Student: The binder covers a surface of holo-[acyl-carrier-protein] synthase from the Terrabacteria group, made up of strands, a neighbouring helix and parts of the long C-terminal tail.

The target sequence is: MIVGVGIDVVDIGRFAETLERTPALAERVFTPDERKRSIPSQAARFAAKEALAKALGAPVGLQWHDAEVVRDDAGRPWFSVRGTVERRCAVLGVVKVHLSLSHDAGVASAMVVLEGDGTGIDPMGHRPGAATGLRETRPPDDERSVEGTTR

The starting design, a 94-residue minibinder, is: SRRLRRLRLLVGEPDRDGRVYLALSLQMPGGELRFFPIARGIKESDAERIRRRLVEAFRESPERFREAVEELRREGRLIVDERVRESIREFFAQ

Predicted starting complex, target first:
Amino acid sequence: MIVGVGIDVVDIGRFAETLERTPALAERVFTPDERKRSIPSQAARFAAKEALAKALGAPVGLQWHDAEVVRDDAGRPWFSVRGTVERRCAVLGVVKVHLSLSHDAGVASAMVVLEGDGTGIDPMGHRPGAATGLRETRPPDDERSVEGTTR
Amino acid sequence: SRRLRRLRLLVGEPDRDGRVYLALSLQMPGGELRFFPIARGIKESDAERIRRRLVEAFRESPERFREAVEELRREGRLIVDERVRESIREFFAQ
């Protein structure tokens, strides 16, 4: 089932000017690998992260680096998620984050559709109750986690 | 190249009684997310001890990780059904 949708549109030229005026913004928003991409690609990734936040119900405390746009072997973009985004997806019962990116005519756009398994709560303005033991807070650094890449 | 995937062991926030859950959180190749609470209503110190044991096993090998999960299940410390087992097998498959 669909548990959330989000769309965002970014003017590439205006985005580039913002990065020039505030170079620290790129470091705040993008992972090191994302910062290596072209400006149009970064604008599309910014739109993607904004669309994801909207689809997740714009909860307090989502961290920019907890969602990274990566590409599979066929070149299809998807989100690698961690931390605050990973936890929000778990609360909402999200099993797949569908992502589509486009840029044309000086505009970058992104659409996010969240597919769920029906186990989550409503993302629109609901807070996970403290009585359930789930709430949106800034999580500790990932030192408690293990990431695995297999060969 | 290697296909990106991620396994995490997450300790939830304490409830009003100071009890937490421990969950297995996976992102499979291609981005699919799977989330399994594998222990609930336990002390935070117990959850951290179990998490560390599983992290150490994961760092050794896929085989050691699966063994540790089954040992903890047999000890009554984890709830592990076939969906969890299948997801772990799938996570380590090429």

Tutor: All structures and binding outcomes here are computed predictions, not assay measurements. Each variant is made from the best design so far, the parent, and compared with it. Substitutions are always in the binder.

Student: What happens with p.Arg6Phe and p.Gln27Leu?

Tutor: Predicted affinity falls sharply. In the parent, Arg6 on the first strand forms a salt bridge with target Glu86 and a hydrogen bond to the backbone of target Val81. Gln27, on the second strand, rests against target Trp78 and hydrogen-bonds to the target backbone at Phe79 and Val81. The variant cannot be placed reliably, but neither hydrophobic replacement could supply those polar bonds.

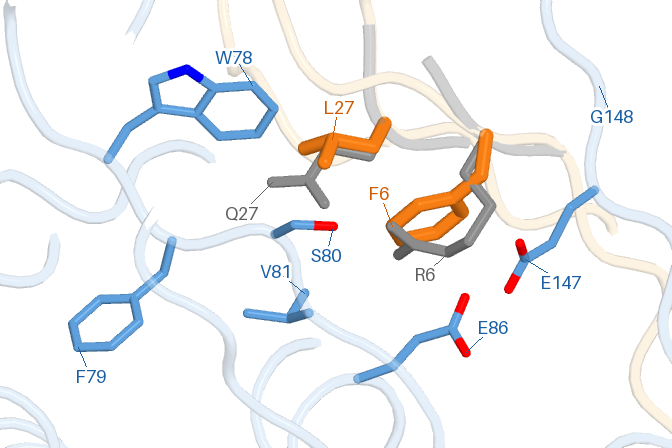
Substitutions p.Arg6Phe and p.Gln27Leu on the parent's pose, with old side chains gray, new ones orange and target residues, including Trp78, Val81 and Glu86, blue. Dashes in these pictures mark polar contacts in a single prediction; the text counts only contacts that most of the models share.

Student: And p.Arg8Phe with p.Gln27Asn?

Tutor: This variant is predicted to bind far worse. The binder's first-strand Arg8 forms salt bridges with target Glu86 and Glu147, which phenylalanine cannot do, while asparagine shortens the reach of position 27. No dependable pose emerges, and this pair alone cannot apportion the blame.

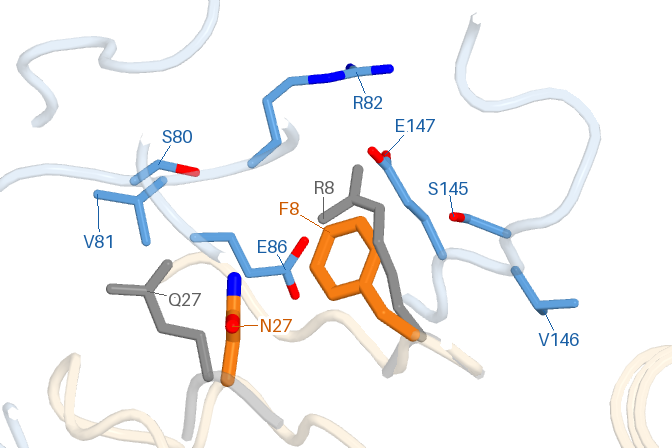
Substitutions p.Arg8Phe and p.Gln27Asn on the parent's pose, near target Val81, Arg82, Glu86 and Glu147.

Student: What about p.Arg2Tyr with p.Glu48Gln?

Tutor: Predicted affinity is about unchanged, so the parent stays. Binder loop residue Arg2 only grazes target Thr149 and Thr150, whereas tyrosine lies against Thr149 and Arg151. Position 48, in the binder's first helix, goes from no steady contact to brushing target Arg144. The pose shifts and adds a salt bridge from binder Arg6 to target Glu147, yet the extra contacts bring no clear benefit.

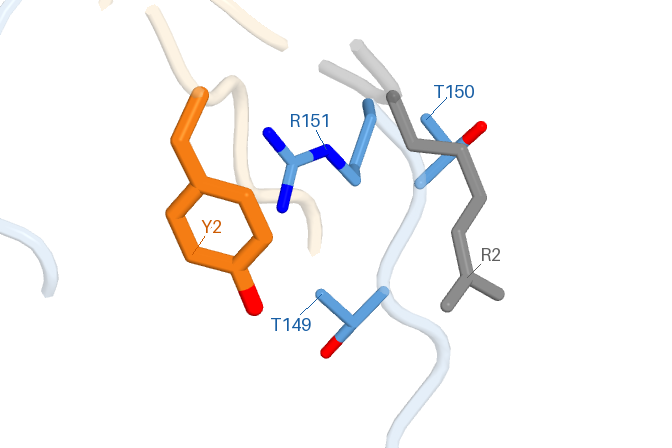
Substitution p.Arg2Tyr beside target Thr149, Thr150 and Arg151, with the parent laid onto the new pose.

Student: How do p.Arg8Trp and p.Leu33Tyr fare?

Tutor: Together they are expected to hurt badly. Leu33, on the binder's third strand, nestles among target Val81, Cys89 and Val95, and its backbone hydrogen-bonds to that of Val95. Tyrosine may crowd this patch, while tryptophan cannot keep Arg8's salt bridges. Either could matter, and the variant's placement is uncertain.

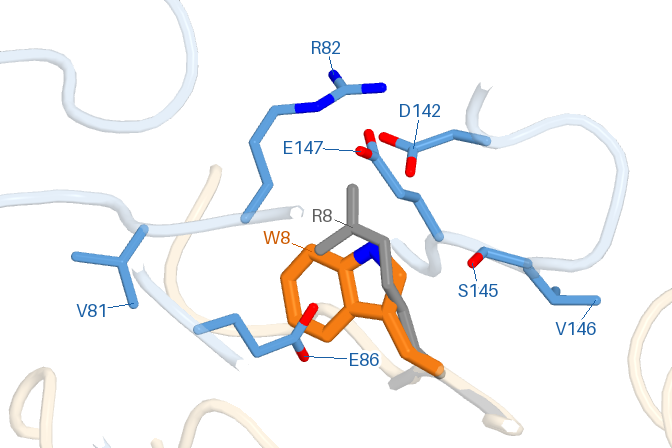
Substitution p.Arg8Trp on the parent's pose, near target Arg82, Glu86 and Glu147.

Student: What does p.Phe35Glu do?

Tutor: It causes a large fall in predicted affinity. The binder's Phe35, also on the third strand, leans on Ala90 in the target's helix. Glutamate would replace that nonpolar contact with a negative charge near target Glu86, which may explain why the variant has no well-defined pose.

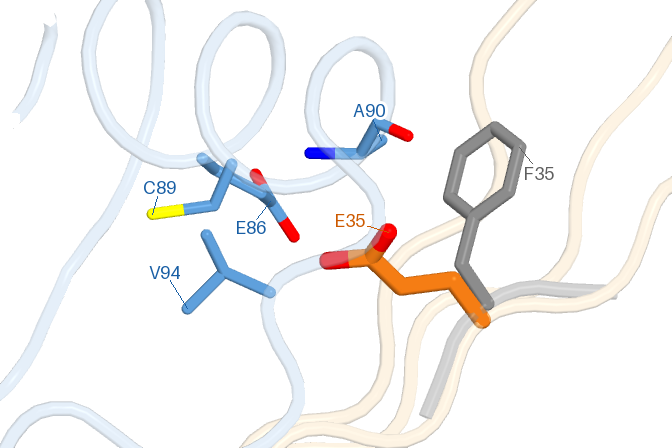
Substitution p.Phe35Glu on the parent's pose, near target Glu86, Cys89, Ala90 and Val94.

Student: And p.Leu33Tyr by itself?

Tutor: Predicted affinity falls steeply, so this substitution is damaging even with binder Arg8 intact. Tyrosine's contacts cannot be assigned with confidence. I infer that the hydrophobic patch around target Val81, Cys89 and Val95 suits leucine better than a longer, rigid ring tipped with a hydroxyl.

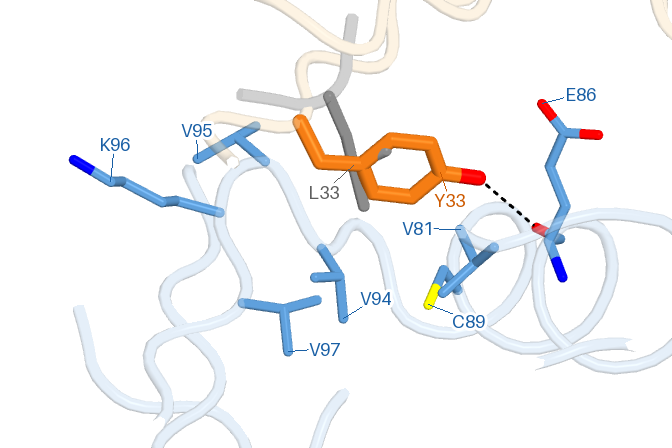
Substitution p.Leu33Tyr among target Val81, Cys89, Val94 and Val95.

Student: What comes of p.Arg6Ser with p.Leu33Ala?

Tutor: The pair is predicted to bind much worse, with no trustworthy pose. Serine cannot reproduce Arg6's salt bridge to target Glu86, and alanine probably leaves the hydrophobic patch underfilled. Alongside tyrosine, that suggests binder position 33 needs a close fit, although alanine's own effect is not isolated.

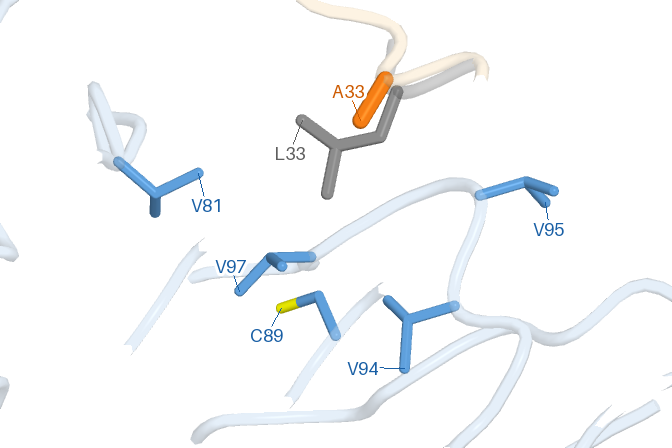
Substitution p.Leu33Ala on the parent's pose, near target Val81, Cys89 and Val95.

Student: How does p.Arg8Tyr compare with the parent?

Tutor: It is expected to hurt greatly, and the binder's placement becomes uncertain. Binder Arg8 sits near the like-charged target Arg82, so replacing it might look attractive, but its salt bridges to target Glu86 and Glu147 apparently outweigh that repulsion. The phenylalanine and tryptophan variants fit the same reading.

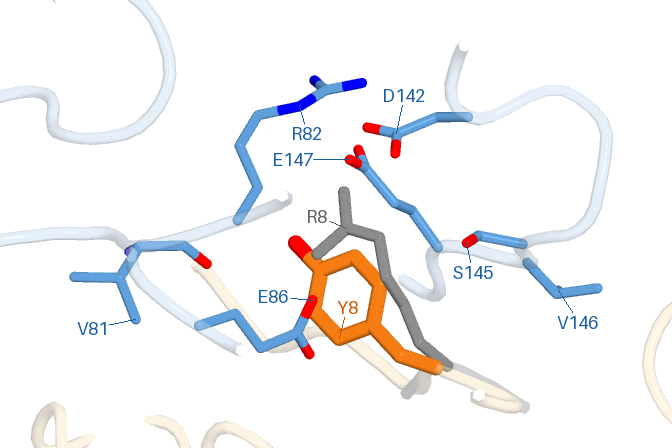
Substitution p.Arg8Tyr on the parent's pose, near target Arg82, Glu86 and Glu147.

Student: What about p.Glu13Ser and p.Phe35Leu?

Tutor: Predicted affinity falls, though less drastically. Serine cannot keep the salt bridge from binder loop residue Glu13 to target Arg135, and leucine may cover target Ala90 less well than phenylalanine. The pose is unresolved, and the two effects cannot be separated.

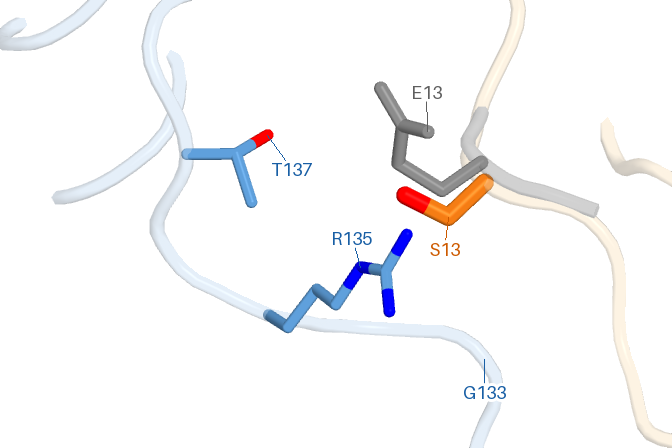
Substitution p.Glu13Ser on the parent's pose, near target Gly133, Arg135 and Thr137.

Student: And p.Ser25Val?

Tutor: That variant is predicted to bind far worse. Ser25, on the binder's second strand, hydrogen-bonds to target Glu86. Valine has no hydroxyl and would put a branched hydrocarbon beside the carboxylate. Depriving that charge of a partner is a plausible cause, though there is no reliable structure to confirm it.

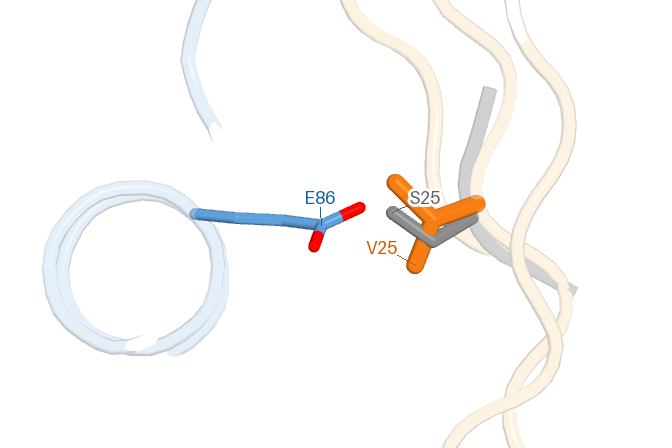
Substitution p.Ser25Val on the parent's pose, beside target Glu86.

Student: What does p.Gln27Asn do alone?

Tutor: Predicted affinity holds roughly steady, and the parent is retained. Asparagine keeps the hydrogen bond to target Val81 and meets Ser80, but gives up Trp78 and Phe79. As the pose shifts, binder Leu4 leaves target Val70 and Trp78, binder Pro29 settles against Trp78, and binder Gly31 gains a backbone hydrogen bond with target Val97. These trades seem to cancel, which points to p.Arg8Phe as the main problem in the earlier pair.

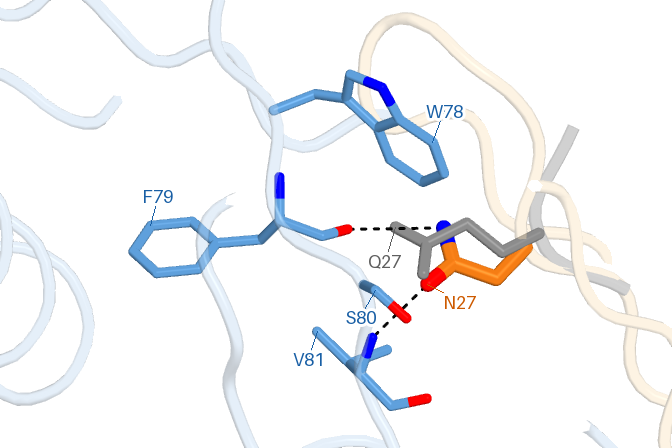
Substitution p.Gln27Asn beside target Trp78, Phe79, Ser80 and Val81, with the parent laid onto the new pose.

Student: How about p.Gln27Lys with p.Gly31Ser?

Tutor: Predicted affinity drops a long way. Lysine replaces the amide that bonds to the target backbone with a longer, charged side chain. Gly31, on the binder's third strand, only skims target Trp78 and Lys96, but serine might restrict the backbone there. With no secure pose, either explanation remains open.

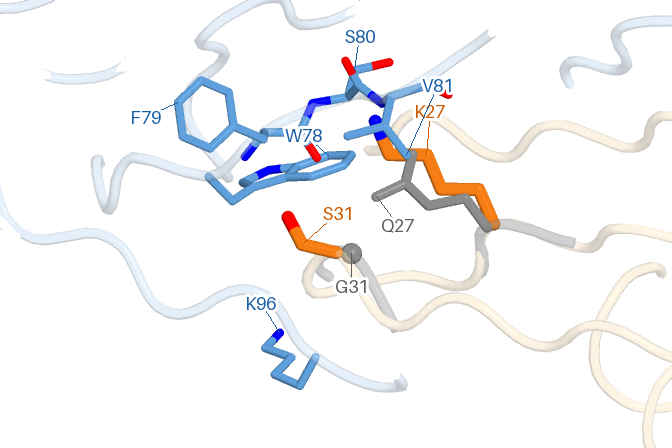
Substitutions p.Gln27Lys and p.Gly31Ser on the parent's pose, near target Trp78, Phe79, Val81 and Lys96.

Student: And p.Gln27Glu?

Tutor: It is expected to hurt severely, leaving no convincing pose. Glutamate has nearly glutamine's shape, but is charged and cannot donate a hydrogen bond to the target backbone around Phe79 and Val81. Since asparagine is tolerated, binder position 27 appears to favor a neutral amide, which also fits the leucine and lysine variants.

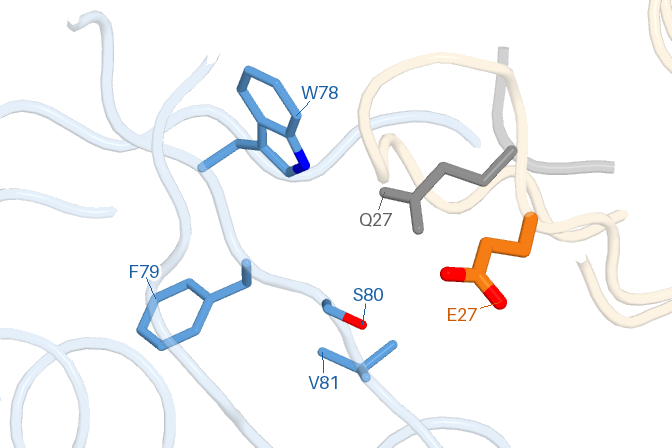
Substitution p.Gln27Glu beside target Trp78, Phe79, Ser80 and Val81.

Student: What happens with p.Glu32Ile?

Tutor: Predicted affinity rises sharply, and this variant becomes the parent. Both residues, on the binder's third strand, make only glancing contact with target Val95 and Lys96, so direct contacts do not explain the gain. The pose shifts: binder Gly31 pairs with the backbone of target Val97, and binder Pro29 and Gln27 meet target Trp78 and Ser80, respectively. Binder Leu10 loses target Glu86, and Gln27 its bond to target Phe79. Isoleucine favors strand conformations and may steady this edge, but similar contacts appear with p.Gln27Asn without any benefit.

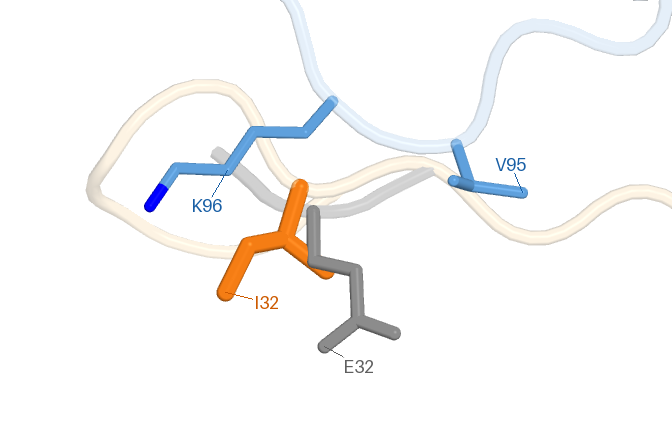
Substitution p.Glu32Ile beside target Val95 and Lys96.

Student: On that parent, what do p.Leu9Phe and p.Phe36Leu do?

Tutor: The variant is predicted to bind far better, so both carry forward into a new parent. Position 9, on the first strand, only brushes target Arg144 before and after, and loses a faint touch of Ser145. Position 36, on the third, goes from no steady contact to grazing target Ile121. Elsewhere, binder Tyr21 gains contact with Ile121, binder Leu33 reaches target Val94, and binder Arg8 takes over Arg6's hydrogen bond to target Val81. Repacking within the binder may be responsible, but neither substitution can be credited alone.

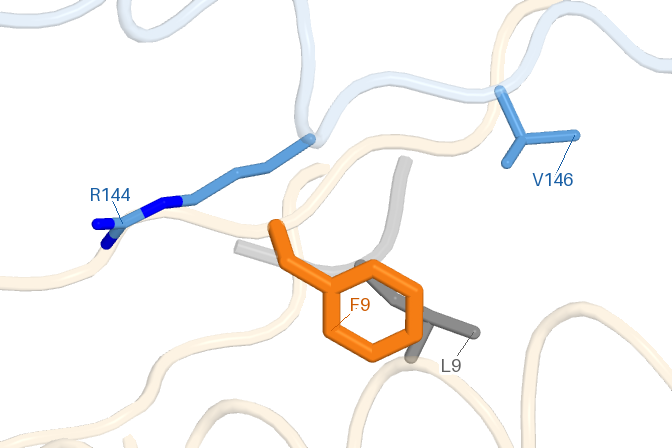
Substitution p.Leu9Phe beside target Arg144 and Val146.

Student: What about p.Arg6His with p.Pro62Ser?

Tutor: A large fall in predicted affinity follows, and the pose becomes unreliable. In this parent, Arg6 hydrogen-bonds to target Ser80 and forms a salt bridge with target Glu147. Histidine, shorter and mostly neutral, is probably a poor stand-in. Pro62, in the binder's second helix, has no lasting target contact, but replacing it could affect the fold.

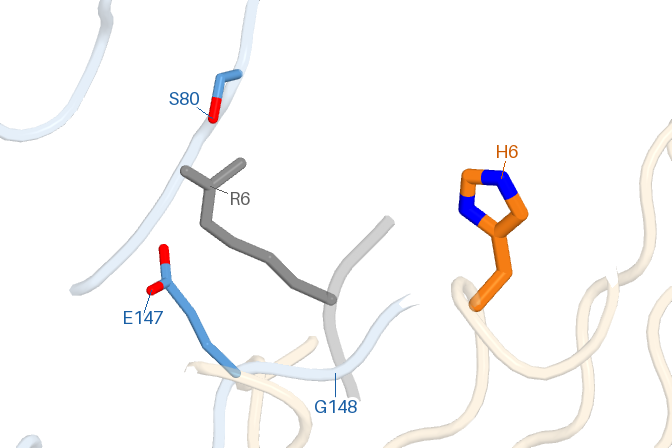
Substitution p.Arg6His on the parent's pose, near target Ser80, Glu147 and Gly148.

Student: And p.Arg2Lys with p.Arg51Gly?

Tutor: This pair is predicted to bind much worse. Neither residue at binder position 2 holds a steady contact. Arg51, in the binder's first helix, lies against target Arg144 and hydrogen-bonds to its backbone; glycine does neither and may loosen the helix. In the shifted pose, binder Ser25 and Gln27 gain packing against target Glu86 and Val81, but the binder loses the Arg6 salt bridge to target Glu147, Arg5's contact with target Thr150 and Phe35's with Glu86. Glycine is the likelier cause, though it is not isolated.

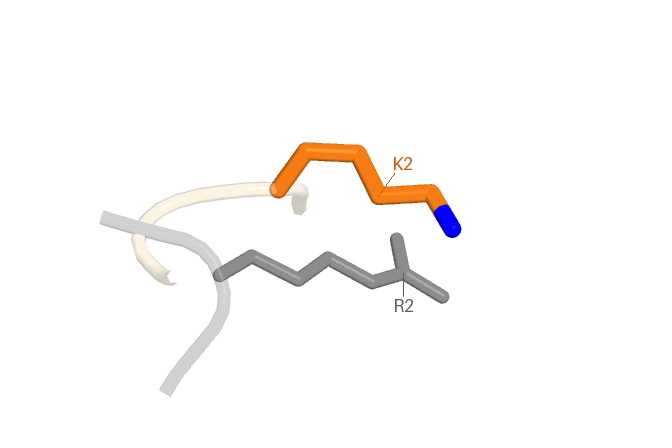
Substitution p.Arg2Lys, with the parent laid onto the new pose and no target residue close enough to draw.

Student: Which design is best overall?

Tutor: The one carrying p.Leu9Phe, p.Glu32Ile and p.Phe36Leu, which is predicted to bind far better than the start, with a confidently modelled interface.

Its sequence is: SRRLRRLRFLVGEPDRDGRVYLALSLQMPGGILRFLPIARGIKESDAERIRRRLVEAFRESPERFREAVEELRREGRLIVDERVRESIREFFAQ

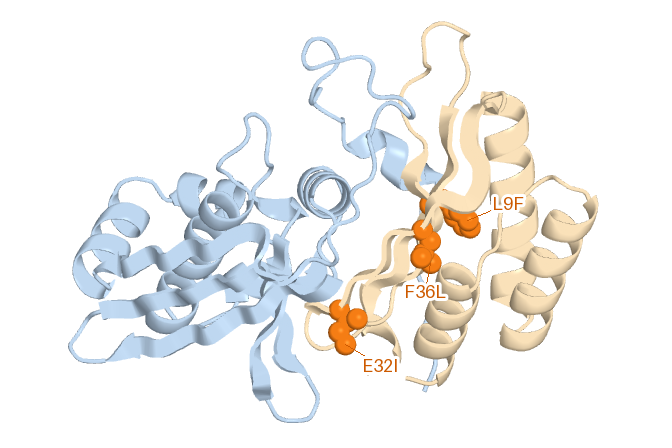
The whole final complex, with the target pale blue, the binder pale orange and the side chains that differ from the start as orange spheres.

Student: So what does this target want from a binder?

Tutor: The predictions favor polar partners for target Glu86 and Glu147: arginines at binder positions 6 and 8, and a small hydroxyl at 25. Position 27 suits a neutral amide that reaches the backbone of target Val81. Beside these, they favor hydrophobic cover, with binder Leu33 against target Val81, Cys89, Val94 and Val95, and binder Phe35 over the helix at target Ala90. Binder Gly31 and Leu33 pair with the target's backbone, and binder Arg51 may help hold its tail. The evidence for positions 6, 31 and 51 is weaker, since they change only in pairs.

The predictions argue against aromatic rings at 8, valine at 25, tyrosine at 33, and negative charge at 27 or 35. They favor keeping the central contacts while tuning nearby strand positions that scarcely meet the target, with isoleucine at 32 and the combination of phenylalanine at 9 and leucine at 36.